How does a small protein grip a surface where charged side chains, nonpolar groups and backbone hydrogen-bonding partners lie side by side? That is the problem posed by this site, mostly loops and strands, on a thioesterase domain-containing protein from grasses (Poaceae). The binder is a 118-residue nanobody.

Target sequence: MAAKKPSAIDMAELDPVLHGVGFEMQEVSPSLLSGRLPVTERCCQPFKVLHGGVSALVAEGLASMGAHMASGYRRVAGVHLAINHFRSAALGDVVLARAVPVHLGRSTQVWEVKLWKMDPSEEGKKGPQISESRVTLLCNLPVPDNLHHAGDALKKYAAAPATSTPTSKL

Starting nanobody: QLQLVESGGGLVQAGGSLRLSCTASGSVVVMGWFRQGPGKEREFVASINWAVGSIYYADSVKGRFTISRDNAKNTLYLQMNSLKSEDTAVYYCAAKPLRSVPTGKYHWGKGTRVTVSS

Predicted starting complex, target first:
Amino acid sequence: MAAKKPSAIDMAELDPVLHGVGFEMQEVSPSLLSGRLPVTERCCQPFKVLHGGVSALVAEGLASMGAHMASGYRRVAGVHLAINHFRSAALGDVVLARAVPVHLGRSTQVWEVKLWKMDPSEEGKKGPQISESRVTLLCNLPVPDNLHHAGDALKKYAAAPATSTPTSKL
Amino acid sequence: QLQLVESGGGLVQAGGSLRLSCTASGSVVVMGWFRQGPGKEREFVASINWAVGSIYYADSVKGRFTISRDNAKNTLYLQMNSLKSEDTAVYYCAAKPLRSVPTGKYHWGKGTRVTVSS
């Protein structure tokens, strides 16, 4: 009984890098992104624990998508990521991720991304927290003329009724 | 292909005990038990992460069921005590194989039936 509610979201279209590590998006909105990461061999250090860099990759990816949506689909660029790793996740675990905005300024945004081990007793049930992070992004950057369509995949899924309801702009 | 062979099911009176066993044919990273009662969806019972030994139980069985393993025999056990009629179900051994490409999904045994009579 893998993921009980398979995502309608095509991760390869949305974010090829997160797709490459096996991340599965769930909620997509300018105020909340979430998903799950099955911890498989491709995510692990040689000794069967989740690579800390993969946790950071998830944090950066979710924050960047969130900032893109929250800025009205303007170009964003990550400028700082801080992450604290509290616990390991082992091969065979599932990691739950949740990203929310902390600050939505005109030129900068700050997003909080937390990861937990999933409790295997119930899909989506958070177990011990494995990391916390803050990601700072610039969000008033110009969009090059040839890249005005860069946000089209994200717009597609942010409007989907199977994800989350967008909250108000800040 | 990973194969999972369960045994130990049967008929038992309420308050009684049973011990289920499951042997895996290859290397695993998680093993556990799920069950499906009459007219119900399959539900989690208990699991062990083979890499680190973490053990998890569903609230409905906590304190009554004990999951354990024998690494040398690649075998998972479920000791079920103080059985109730609500525990009547087909019990499925489940495992995530070490070489689980692409998604780390559970592989399933054929199940063993447990009937608890009042």

All structures and all effects of sequence changes here are computed predictions, not measurements. Residues are numbered sequentially along each chain, without an antibody numbering scheme. Each step makes one or more replacements in the template, the best nanobody so far, and is judged against it.

## Step 1: position 51

Problem: Is Ala51Tyr expected to enhance or reduce affinity?

Solution: It is expected to do neither, so the template stays. Alanine grazes target Lys48 and Leu91, whereas tyrosine rests against Lys48. Meanwhile, binder Asn49 loses its hydrogen bond to target Asp93, so a gain and a loss may cancel.

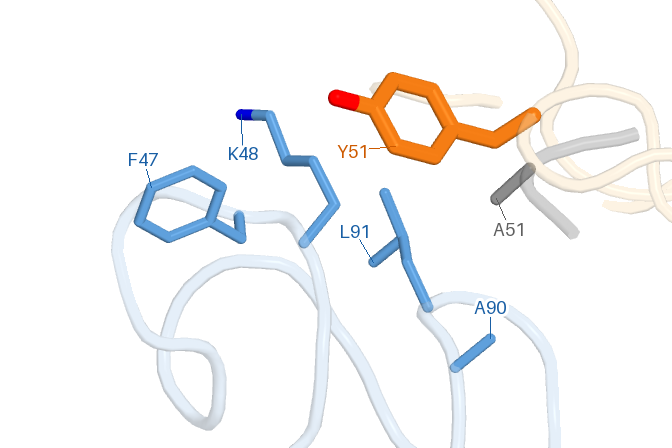
Ala51Tyr near target Lys48 and Leu91, with the old side chain gray, the new one orange and target residues blue. Each close-up shows one of several predicted models, with close polar atoms joined by dashes; some don't hold up in repeat predictions, and the text doesn't count them.

## Step 2: position 47

Problem: True or false: Ser47Arg weakens predicted binding.

Solution: True, and greatly. Serine lightly touches target Pro120, while the arginine variant cannot be placed reliably on the target. A long, charged side chain is plausibly a poor partner for proline's nonpolar ring. Serine stays.

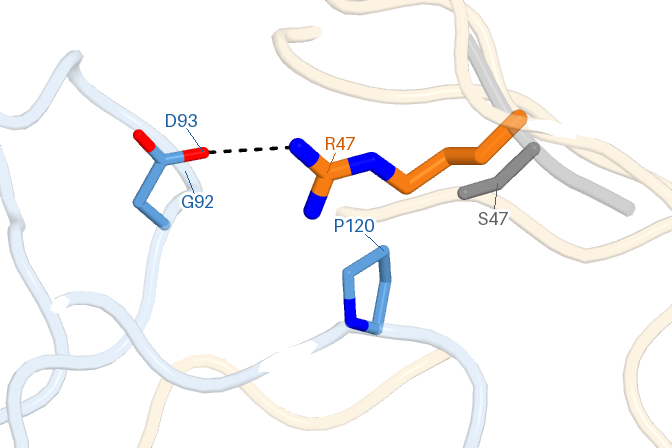
Ser47Arg with target Gly92, Asp93 and Pro120.

## Step 3: positions 47, 98 and 103

Problem: Is any binding benefit predicted from Ser47Gly + Leu98Ile + Thr103Ser?

Solution: None; the set is a large liability and is dropped. In the template, Ser47 skims target Pro120, Leu98 skims target Glu41 and Leu91, and Thr103 skims target Pro38. The variant has no dependable modelled position, and no single replacement can be blamed.

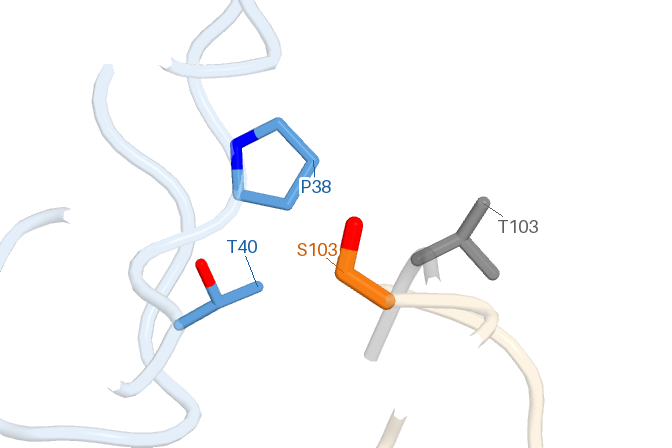
Thr103Ser with target Pro38 and Thr40.

## Step 4: position 49

Problem: Does Asn49Lys compromise predicted binding relative to the template?

Solution: Yes, severely, so asparagine stays. It forms hydrogen bonds to target Asp93 and the backbone of target Leu91; with lysine, the complex becomes uncertain. Although lysine could complement aspartate's charge, it probably cannot reproduce the geometry of a short amide that both donates and accepts hydrogen bonds.

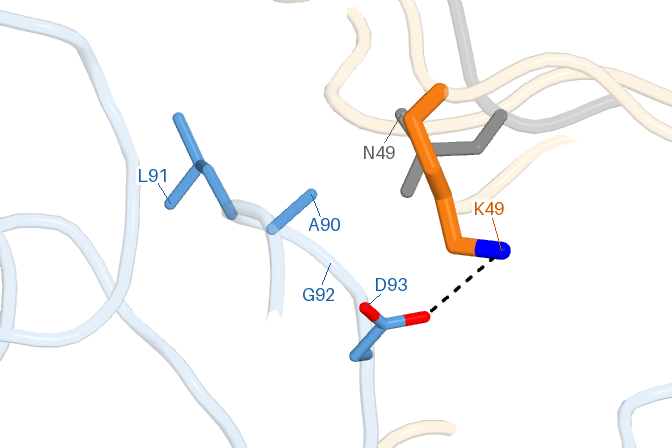
Asn49Lys with target Ala90 through Asp93.

## Step 5: position 96

Problem: Is the Lys96Tyr version predicted to be a better binder than the template?

Solution: No, a far poorer one, and it is discarded. Lysine donates a hydrogen bond to the backbone of target Gly92, while the tyrosine variant finds no convincing placement. A broad, rigid ring may not fit where a slender chain does.

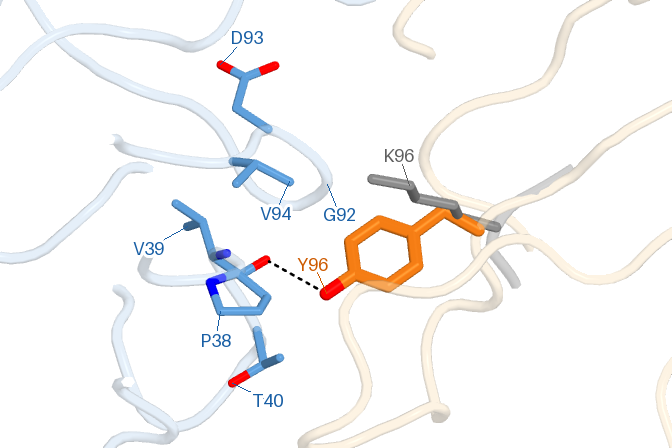
Lys96Tyr with target Val39, Gly92 and Val94.

## Step 6: position 47

Problem: How does Ser47Trp fare against the target compared with the template?

Solution: It is predicted to fare better and becomes the template. Tryptophan lies against target Pro120, which serine hardly reaches. Aromatic faces pair well with proline rings, which probably explains the gain. It comes even though binder Lys96 loses its hydrogen bond to target Gly92.

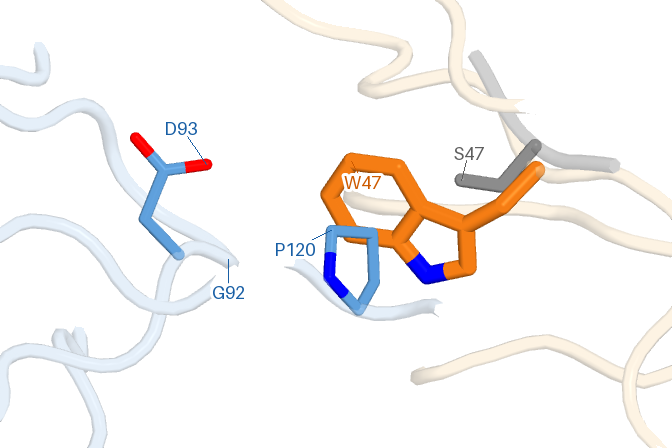
Ser47Trp with target Gly92, Asp93 and Pro120.

## Step 7: position 49

Problem: Is Asn49Trp expected to raise or lower affinity?

Solution: It is expected to lower it sharply and is rejected. Asparagine's hydrogen bonds to target Leu91 and Asp93 give way to an uncertain complex. Together with the lysine result, this suggests that the position needs a compact polar group.

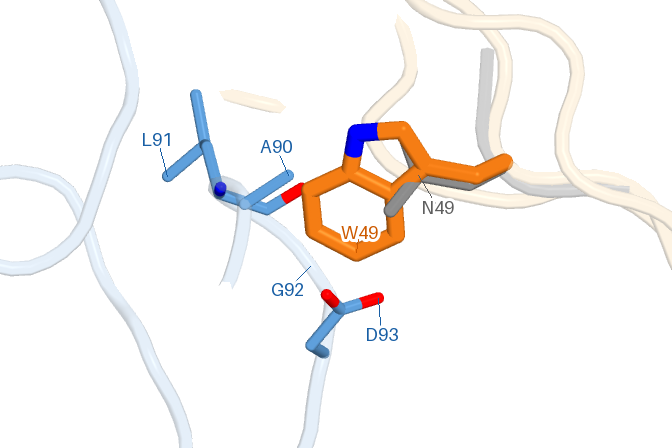
Asn49Trp laid onto the template's pose, with target Leu91 and Asp93.

## Step 8: position 51

Problem: True or false: Ala51Arg makes the nanobody a weaker binder.

Solution: False; it is predicted to be stronger, and Arg51 joins the template. Alanine's faint contacts with target Lys48 and Leu91 become firmer packing against Lys48. Arginine and lysine are both positive, so any benefit presumably involves their hydrocarbon stretches. Yet tyrosine reaches Lys48 without a net gain, so this explanation is incomplete.

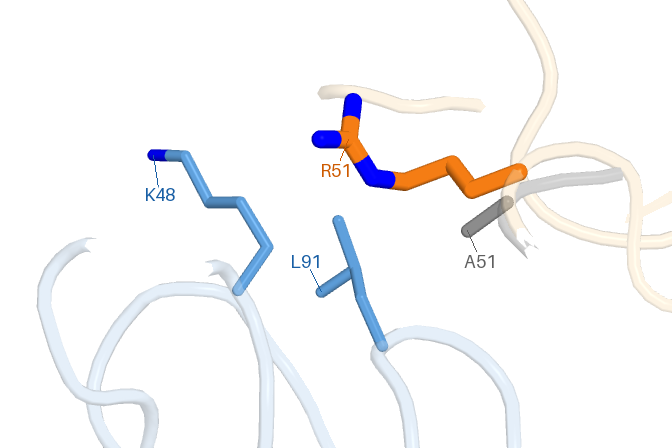
Ala51Arg with target Lys48 and Leu91.

## Step 9: positions 29, 49 and 102

Problem: Is there any binding benefit from Val29Trp + Asn49Leu + Pro102His?

Solution: None; a large loss is predicted, and the template stands. Binder Val29 sits against target Leu91 and Gly92, binder Asn49 supplies its hydrogen bonds, and binder Pro102 brushes target Glu24 and Pro38. The variant cannot be positioned with confidence. Removing the amide is a plausible cause, but the replacements are not tested separately.

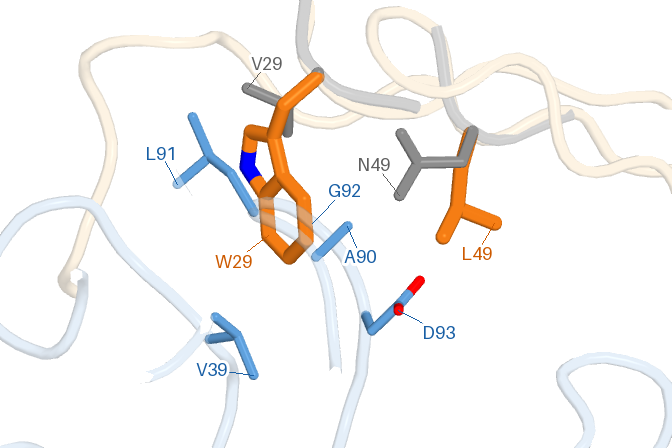
Val29Trp + Asn49Leu laid onto the template's pose, with target Leu91, Gly92 and Asp93.

## Step 10: positions 47, 98 and 102

Problem: Does Trp47Ser + Leu98Tyr + Pro102Tyr compromise modelled binding?

Solution: Yes, heavily, so none is kept. Both tyrosines replace glancing contacts: Tyr98 hydrogen-bonds to target Glu41 and leans on target Leu91, while Tyr102 meets target Thr40 and Arg42. Ser47, however, gives up the packing against target Pro120. That reversal may contribute, though the tyrosines could also cost something despite their added contacts.

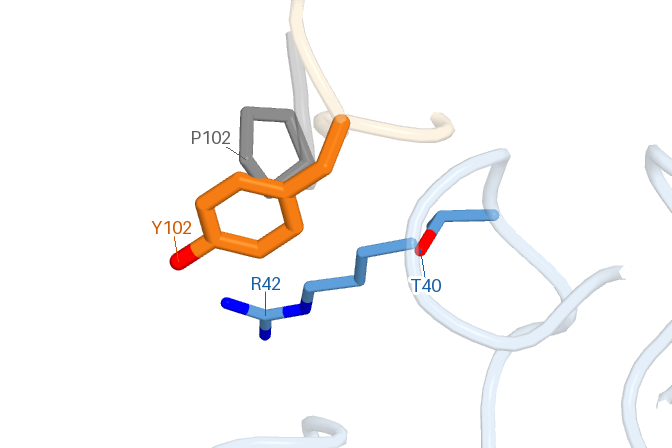
Pro102Tyr with target Thr40 and Arg42, the old binder laid onto the new pose.

## Step 11: position 56

Problem: Is the Tyr56Ile version a better binder than the template?

Solution: No, it is predicted to be much poorer, so tyrosine stays. Tyrosine spans target Asp119 and Pro120, whereas isoleucine retains only Pro120. The shorter, branched chain seems unable to substitute for a flat ring along this loop.

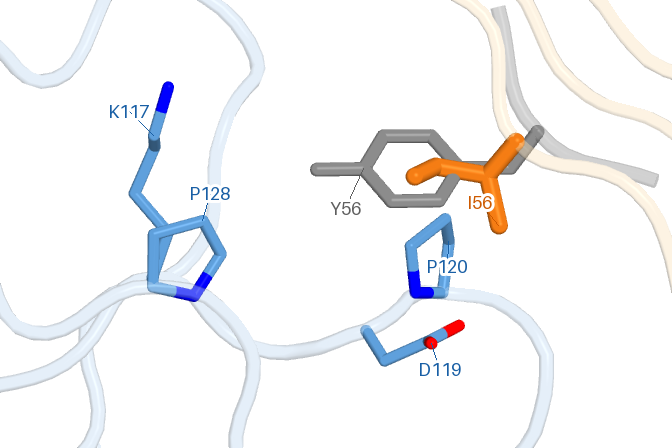
Tyr56Ile with target Lys117, Asp119, Pro120 and Pro128.

## Step 12: positions 47, 101 and 104

Problem: How does Trp47Ile + Val101Gln + Gly104Phe fare compared with the template?

Solution: It fares far worse in the prediction and is set aside. In the template, Trp47 covers target Pro120, Val101 just reaches target Thr40, and Gly104 has no consistent contact. No trustworthy arrangement emerges for the variant. Losing tryptophan may matter, but so may the added bulk elsewhere.

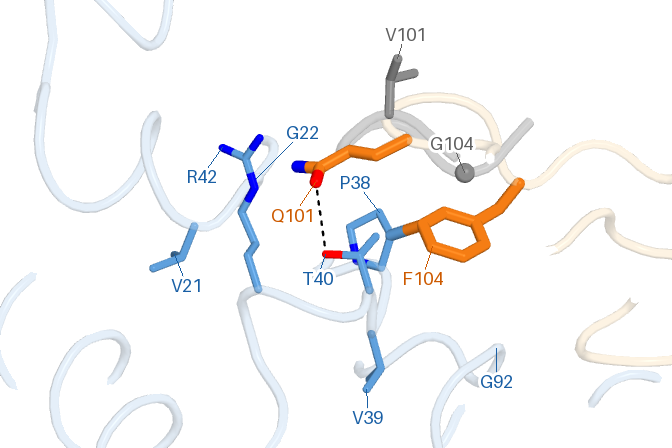
Val101Gln + Gly104Phe with target Pro38, Thr40 and Arg42.

## Step 13: position 51

Problem: Is Arg51Asn expected to be affinity-enhancing or affinity-reducing?

Solution: It is expected to be neither, and arginine stays. Asparagine gives up the packing against target Lys48, only grazing it and target Leu91, much as alanine does. The contacts therefore do not explain why asparagine matches arginine while alanine falls short.

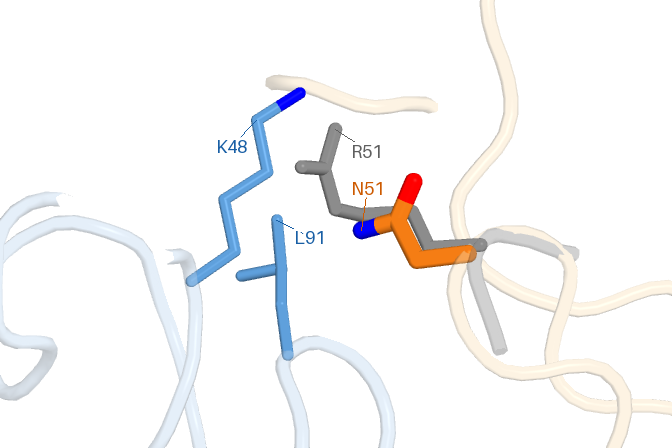
Arg51Asn with target Lys48 and Leu91.

## Step 14: position 100

Problem: True or false: Ser100Arg weakens predicted binding.

Solution: True, so serine remains. Neither side chain holds a steady contact with the target, although binder Pro102 now settles against target Thr40. These contacts leave the loss unexplained.

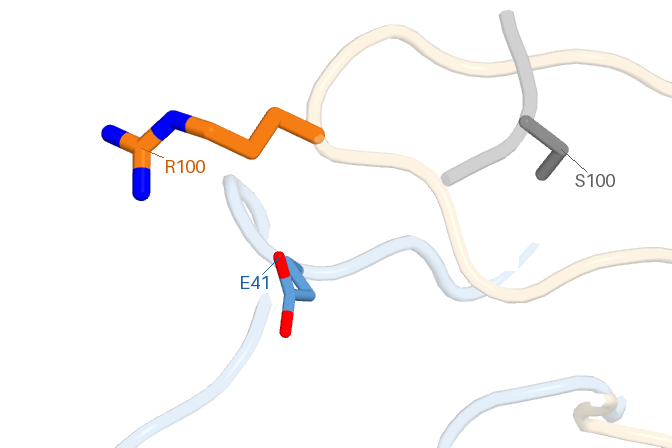
Ser100Arg with target Glu41, the old binder laid onto the new pose.

## Step 15: position 96

Problem: Does Lys96Arg bring any binding benefit?

Solution: None; it is a predicted liability and is dropped. In this template, lysine only brushes target Gly92 and Val94. Arginine restores the hydrogen bond to the Gly92 backbone, so that bond alone is not enough. As with tyrosine, a broader side chain may be harder to accommodate.

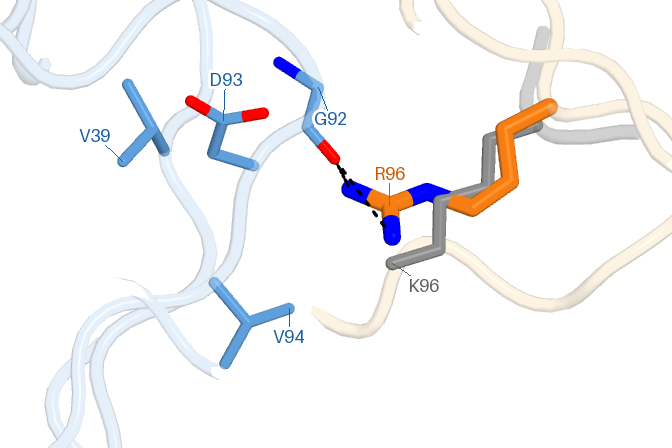
Lys96Arg with target Val39, Gly92, Asp93 and Val94.

## Step 16: position 51

Problem: Does Arg51Leu compromise predicted binding?

Solution: No, it roughly matches the template, which is retained. Packing shifts from target Lys48 to target Leu91, a natural nonpolar partner for leucine. The position apparently does not require a positive charge.

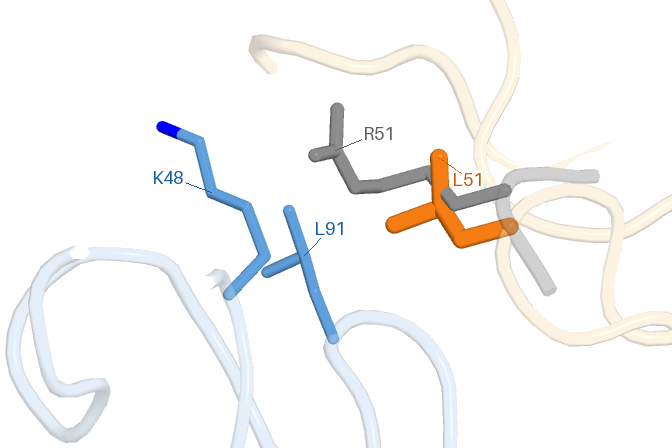
Arg51Leu with target Lys48 and Leu91.

## Step 17: position 103

Problem: Is the Thr103His version a better binder than the template?

Solution: No, they are predicted to be on par, and threonine stays. Neither residue engages the target consistently, which may be why the replacement matters so little.

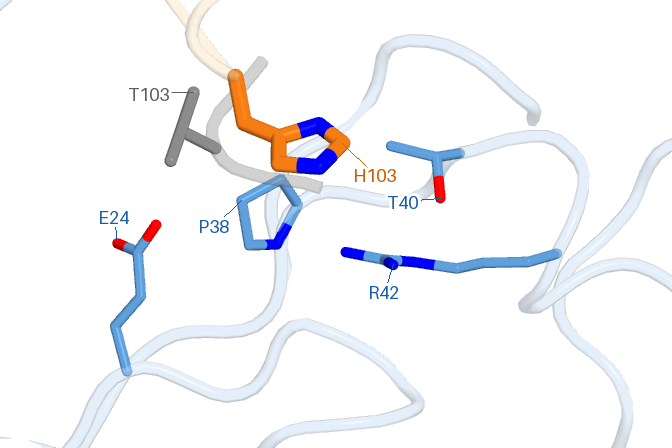
Thr103His with target Glu24, Pro38, Thr40 and Arg42.

## Step 18: positions 28, 51 and 97

Problem: Briefly, how does Val28Thr + Arg51Val + Pro97Thr fare compared with the template?

Solution: It is predicted to fare better, and all three are kept. Val51 nestles against both target Lys48 and Leu91, where arginine engages only Lys48. Binder positions 28 and 97 make no steady contact before or after.

Elsewhere, binder Leu98, Val101 and Pro102 gain packing against target Leu91, Gly92 and Thr40, respectively, while binder Val29 loses its packing against Gly92. Removing proline's backbone constraint may let the loop settle closer, but no replacement can be credited alone.

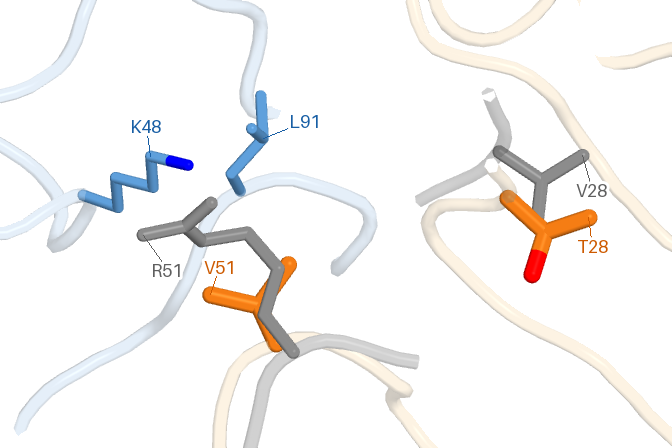
Val28Thr + Arg51Val with target Lys48 and Leu91.

## The resulting design

The best design carries Val28Thr + Ser47Trp + Ala51Val + Pro97Thr relative to the start. It is predicted to bind far better than the starting nanobody, with moderate confidence in the modelled interface.

Final sequence: QLQLVESGGGLVQAGGSLRLSCTASGSTVVMGWFRQGPGKEREFVAWINWVVGSIYYADSVKGRFTISRDNAKNTLYLQMNSLKSEDTAVYYCAAKTLRSVPTGKYHWGKGTRVTVSS

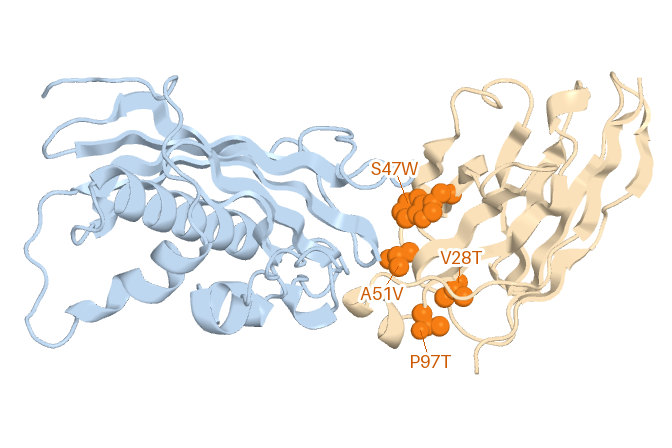
The final complex, with the target pale blue, the binder pale orange and side chains that differ from the start as orange spheres.

## What this target wants

The predictions favor aromatic side chains around target Pro120. Single replacements support binder Trp47 and Tyr56, and the untested binder Phe44 lies there too. They also favor a compact amide at binder position 49, hydrogen-bonded to target Asp93 and the Leu91 backbone.

Around that polar contact, binder Val29, Val30, Val51 and Val52 offer small nonpolar surfaces to target Ala90 through Gly92. Binder Leu98, Val101 and Pro102 extend the interface to target Thr40 and Glu41. Binder position 51 is permissive, with arginine, asparagine and leucine performing alike.

The predictions argue against lysine or tryptophan at binder position 49, arginine at 47 or 100, isoleucine at 56, and tyrosine or arginine in place of Lys96. They favor preserving the amide and the aromatic cluster over simply adding contacts.